Shaping a nanobody against an RNA cyclic phosphodiesterase

The target, RNA 2',3'-cyclic phosphodiesterase from Bacillaceae: MNEQHYFLSVPVSAEIKELYSKHLADLKKQYPFKQWPHPEDLHITLVFLGAVSTKKRQELIEQINQTLNSSGLSSFTLRIGGLNTFGNERSPRILWADVQGNLEKLHKLQREINGVCQNLDLRTDNRPYRPHMTIAKKWVGQMEFLLSDDPFTESFVEWDIPYFQLIEIHPKQSPKYKEIQRFNLGGE

The starting binder, a nanobody of 118 residues: QVKLEESGGGLVQAGGSLRLSCAASGSTFGIEDMGWFRQAPGKEREFVADINLFFGITYYADSVKGRFTIYRDNYKNTVYLQMNSLKPEDTAVYYCNADTPTGVYDYWGQGTQVTVSS

Predicted starting complex, target first:
């Protein structure tokens, strides 16, 4: 039995998607990674949930809305930073763009929402949260990875985060991420 | 922590077959991809194959496509690599690798030697 897979996510702006699209062909040539997200699939994960039943998903939506009504969580601004990697330095698993800006509010949002998931007995990762925007996955180059060209470091793109999303994964589609619920953050 | 244990390596004549296995144990929360890399003497570690444990989607390096098959045990955290039509160029240490959905964390096995004689 295959249940749908989900995660909670902060969106990125159209400007960031366009920046990625503009450089994608050159990045693919320079950095042979196996997987490259469709521009519409760019995001910053808050909490990965995996397989979740319809009933549990509805409970999650209800509890998130209750938390938003009481927590004082508000919109905030992020800024895209430069490229870095996770995994082995010479054959990395993930090429990612750094997330900068109001990280205090981002981490607060993540903690509150992860707490909701845990209270519903949803399996979550309790290791330190490392916000990032994945650019590529799985190095397949014949030479060692070497970071040189980085179109994101000089971009200085900022954007507002007025909401976060519950995303459903459709792995045989491109783009593969479908927003099924939006959670608005309050203003000042 | 996740621990990966490879087995099934050894010596085989060209044209022969081997099956590698990788068993994941310990805290296995959120293992998304499992697969294999290999490293021949004097060369960099290179991707061989992997499988997405959530959706069953597989990927292969061009050099092994059609000869190697990766698959999972539906009831265990175990991944297998069936290697057919082996060539001397396939001689390497084969490493199991697993990663999490966010990509922040991964795990590596200790490696198993595959030697293909001509």

The site on the target was rich in positive charge, with Lys34, Arg93, Arg127 and Lys138 all meeting the binder. It also offered a patch for nonpolar packing, formed by His5, Phe48, Ile169 and Pro171. The nanobody laid two CDR2 residues, Phe54 and Phe55, against that patch, while its CDR3 loop ran past the two arginines. Residues are numbered sequentially along each chain, without an antibody numbering scheme.

All structures and binding changes described here were computed, and none was measured. Each variant was made from the best design so far and compared with it.

The first variant put F55L on the binder, and predicted binding fell sharply. The ring of Phe55 had rested against the target's His5, Ile169 and Pro171, whereas leucine reached only Pro171. The smaller side chain apparently could not span the patch.

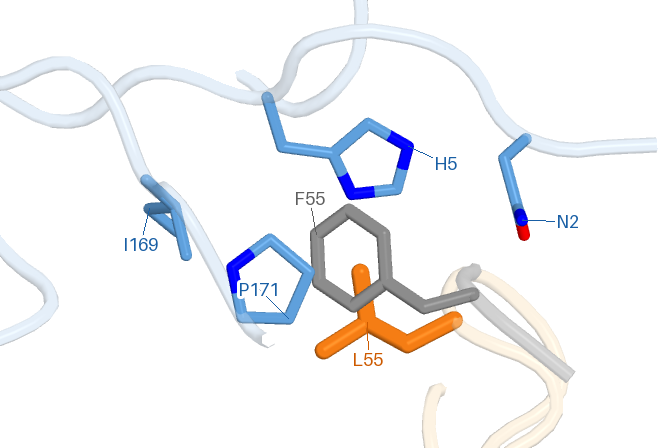
F55L beside target Asn2, His5, Ile169 and Pro171, with the old side chain in gray, the new one in orange and target residues in blue. In every panel, a dashed line is a polar contact in that particular model; the discussion ignores those that don't recur across predictions.

The F55Y and Y59P replacements together reduced modelled affinity. Tyr55 kept the phenylalanine's contacts and added a hydrogen bond to the backbone of target His5. Pro59, however, only grazed target Lys34 and Gln35, where Tyr59 had packed against Lys34. That lost packing or proline's rigid backbone may have been the cost, although the two replacements were not tested separately.

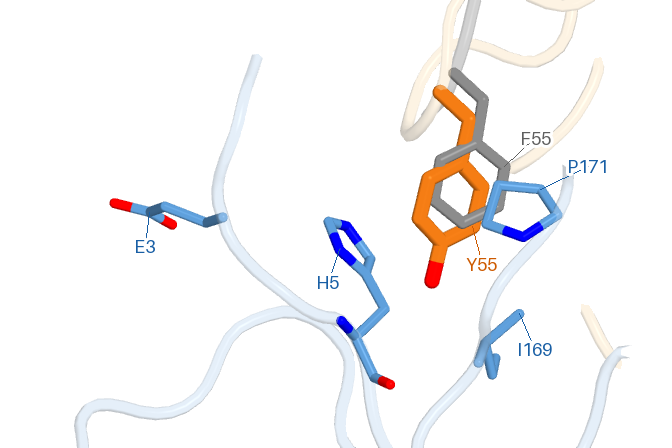
F55Y with target Glu3, His5, Ile169 and Pro171.

With D99S, the binder was predicted to grip the target better. Asp99 had formed a salt bridge with target Arg93, and serine gave it up while staying in contact. Elsewhere, binder Tyr59 gained a hydrogen bond to target Gln35. The contacts do not fully explain the gain, but binder Asp106 already paired with Arg93, so a second carboxylate may not have repaid the cost of shedding its water. D99S was carried forward.

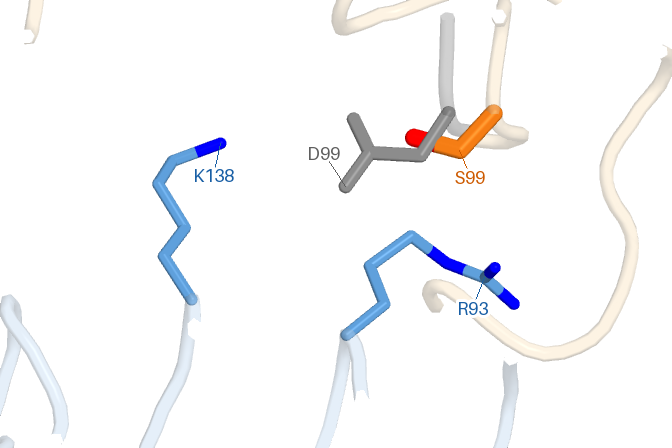
D99S with target Arg93 and Lys138.

Next came Y105L, and the predicted outcome was a loss of affinity. Leucine still lay against target Arg127, but it could not make the tyrosine's hydrogen bond to the backbone of Pro128. The binder's Ser99 and Val104 also lost their packing against target Arg93 and Arg130, respectively, suggesting that the tyrosine helped seat the loop.

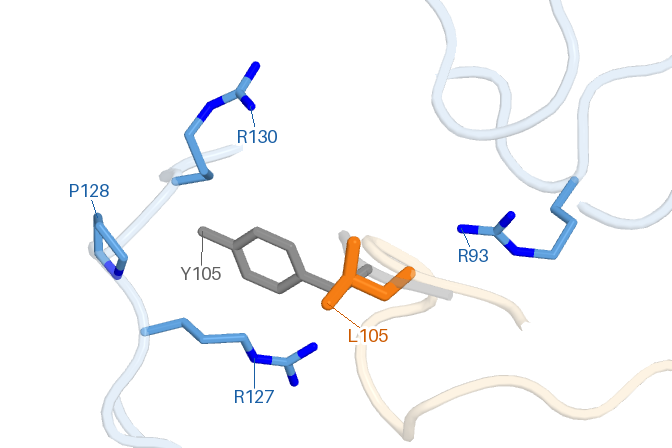
Y105L among target Arg93, Arg127, Pro128 and Arg130.

The variant combining I57L and D106P was computed to lower affinity greatly. Position 57 only brushed target Pro171 with either side chain. At 106, proline settled against target Gly87 and gave up the aspartate's salt bridge to Arg93. New contacts elsewhere, including a bridge from binder Glu32 to target Lys137, did not compensate. Losing the acid and constraining CDR3 seems the likelier cause, though neither replacement was isolated.

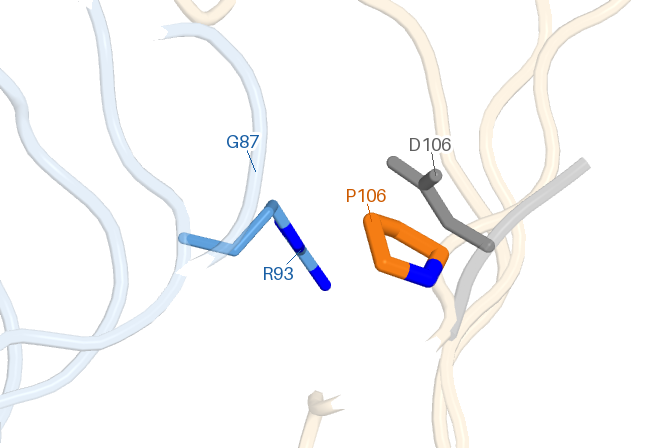
D106P with target Gly87 and Arg93.

Making D33Y, F55L, S99Q and Y107D together brought a predicted impairment. Tyr33 exchanged a salt bridge with target Lys138 for packing there and a hydrogen bond to Gln35, and Leu55 again lost target His5 and Ile169. Gln99 stayed against target Arg93, while Asp107 turned a hydrogen bond with Arg127 into a salt bridge. The whole binder also shifted and shed some framework contacts. F55L had been harmful alone, so it plausibly contributed.

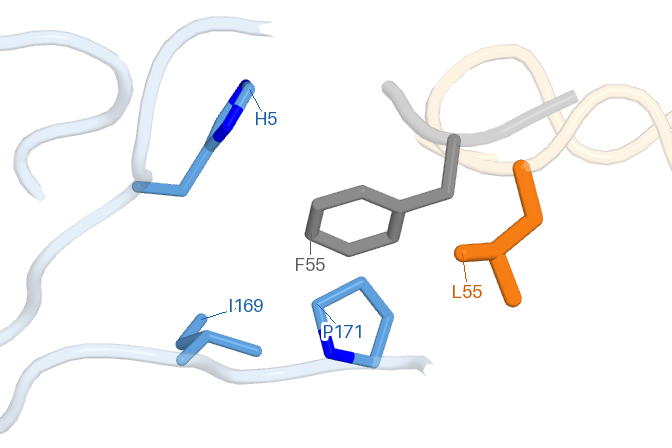
F55L with target His5, Ile169 and Pro171.

With F54E, I57N, G103V and Y107V on the binder, predicted binding dropped far below the best design so far. No reliable bound arrangement emerged, so only the old contacts offer clues. Phe54 had packed against target His5 and Phe48, Ile57 had grazed Pro171, the Gly103 backbone had hydrogen-bonded to Arg93, and Tyr107 had done so to Arg127. A charge on the nonpolar patch or added bulk at the glycine could each have been disruptive.

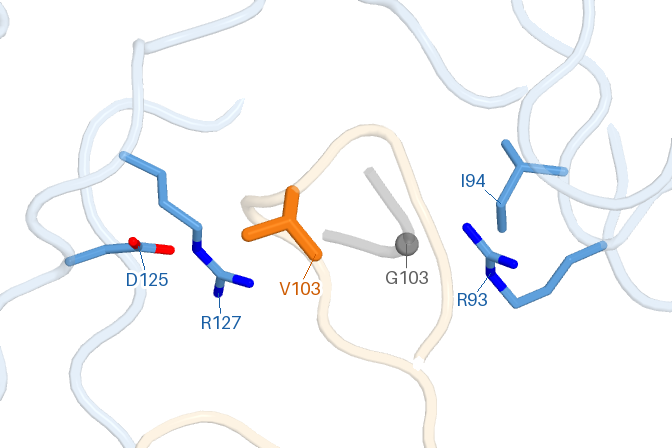
G103V laid onto the earlier design's pose, with target Arg93, Ile94, Asp125 and Arg127.

The F54K and Y105D replacements also severely reduced expected affinity, and again the binder could not be placed with confidence. Both swapped an aromatic ring for a charge, one where the binder had met target His5 and Phe48, the other at Arg127 and Pro128. An acid near an arginine can look attractive, but any such benefit was apparently too small to offset losing both rings.

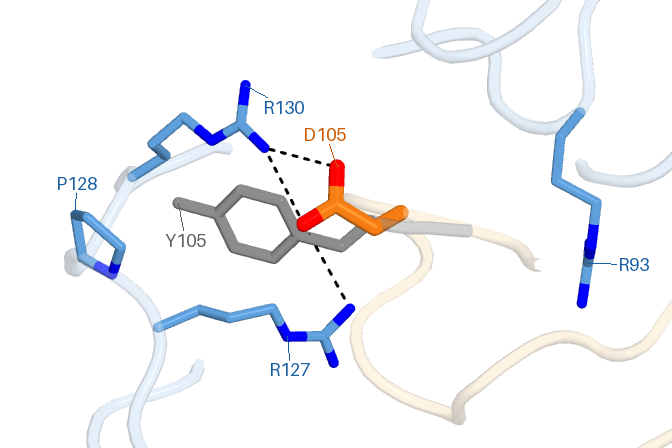
Y105D with target Arg93, Arg127, Pro128 and Arg130.

With F29Y, G30R, T100E and D106E, the modelled grip on the target improved. Gly30 had made no lasting contact, whereas Arg30 formed a salt bridge with target Asp125. Glu100 bridged to target Arg127, which threonine had hardly reached. Each new charge also sat near a like charge, and binder Tyr105 lost its hydrogen bond to target Pro128. Tyr29 preserved the packing against target Arg123, and Glu106 the bridge to Arg93. Matching the neighboring Asp125 and Arg127 with opposite charges is a reasonable explanation, but the gain belonged to the group, and all four were carried forward.

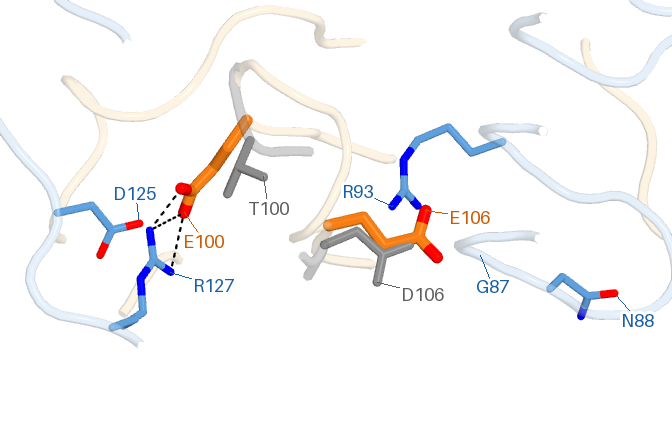
D106E and T100E with target Gly87, Asn88, Arg93, Asp125 and Arg127.

For F54L, S99K, Y105F and Y107N, the prediction was a large loss of affinity. Leu54 held target His5 but no longer Phe48, and Asn107 lost the hydrogen bond to Arg127. Lys99 brought a positive side chain against target Arg93, while Phe105 went on packing against Arg127. Several penalties may have added up.

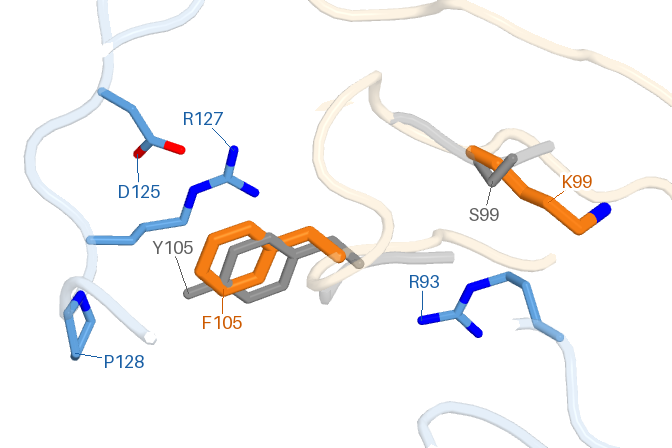
Y105F and S99K with target Arg93, Asp125, Arg127 and Pro128.

The F54I variant lowered computed affinity on its own. Like leucine, isoleucine touched target His5 and lost Phe48. Being hydrophobic was evidently not enough here, and the broad phenylalanine ring was probably needed to reach both residues.

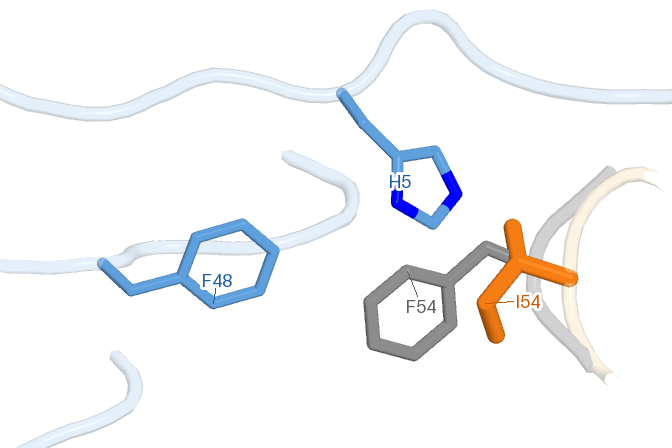
F54I with target His5 and Phe48.

D33E with Y59L gave a predicted improvement. Asp33 had by now only a marginal contact with target Lys138, but glutamate, one carbon longer, formed salt bridges with both Lys137 and Lys138. Leu59 gave up the tyrosine's hydrogen bond to target Gln35 and packed against Lys34, Gln35 and Lys138, a reminder that lysine stems offer nonpolar surface. The framework joined in, with binder Phe47 making a backbone hydrogen bond to target Trp139 and binder Asp62 pairing with target Lys34. Both replacements were kept, and their separate shares remained unknown.

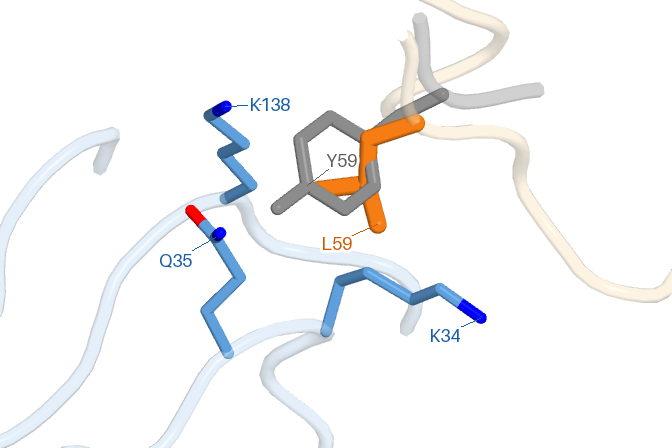
Y59L with target Lys34, Gln35 and Lys138.

F55P on the binder sent predicted binding down. Proline retained only target Pro171, leaving His5 and Ile169, and the new backbone bond from binder Phe47 to target Trp139 also disappeared. As with leucine, a smaller side chain seemed unable to cover the patch.

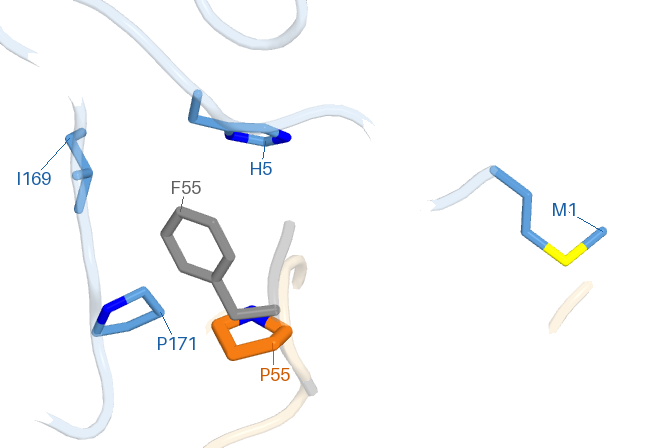
F55P with target Met1, His5, Ile169 and Pro171.

The S99R replacement reduced modelled affinity. Arginine lay against target Arg93 as serine had, but brought its positive charge close to Lys138, and binder Glu33 lost its bridge to target Lys137. Repulsion and crowding in these basic surroundings are plausible reasons.

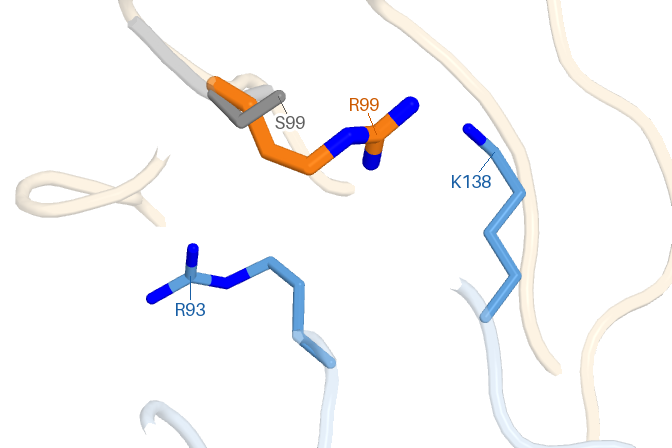
S99R with target Arg93 and Lys138.

With E33Y and D50G, the binder was expected to grip the target far less well. Tyr33 scarcely met target Lys138, where glutamate had bridged to both it and Lys137. Gly50 lost the aspartate's packing and salt bridge with Lys138. Stripping both acids from this lysine pair probably explains the size of the fall.

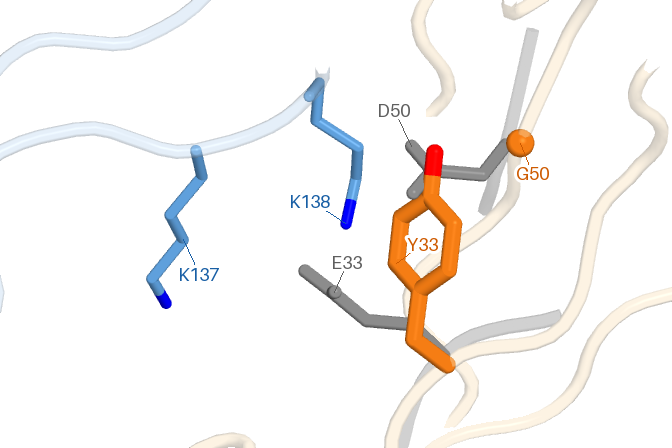
E33Y and D50G with target Lys137 and Lys138.

The best design overall carried F29Y, G30R, D33E, Y59L, D99S, T100E and D106E. It was predicted to bind far better than the start, with a confidently modelled interface.

Its sequence: QVKLEESGGGLVQAGGSLRLSCAASGSTYRIEEMGWFRQAPGKEREFVADINLFFGITLYADSVKGRFTIYRDNYKNTVYLQMNSLKPEDTAVYYCNASEPTGVYEYWGQGTQVTVSS

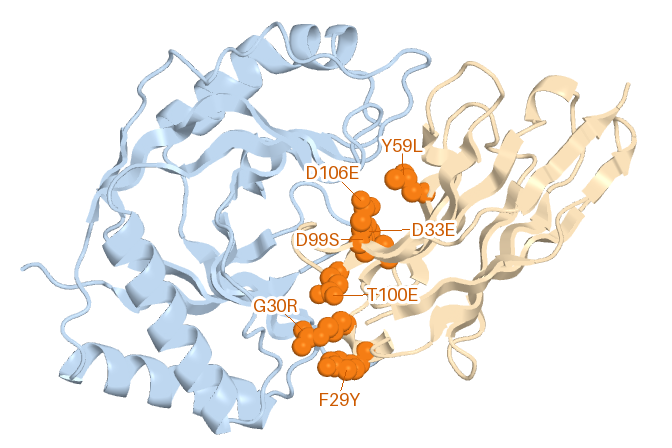
The final complex, with the target in pale blue, the binder in pale orange and side chains that differ from the start as orange spheres.

Taken together, the predictions favored an aromatic anchor accompanied by well-placed charges. The anchor was the binder's Phe54 and Phe55, covering target His5, Phe48, Ile169 and Pro171. The favored acids were Glu33 at target Lys137 and Lys138, Asp50 at Lys138, Glu100 at Arg127, and Asp or Glu at 106 facing Arg93. Binder Arg30 complemented target Asp125, and Leu59 suited the lysine stems, although the evidence for these and for the acids came from combined replacements. In CDR3, the predictions preferred tyrosine to leucine at 105, and a small neutral serine to either aspartate or arginine at 99. They argued against nonaromatic side chains at 54 and 55, positive charge at 99, and combinations that put proline at a contact position or removed the acids facing the target's lysine pair.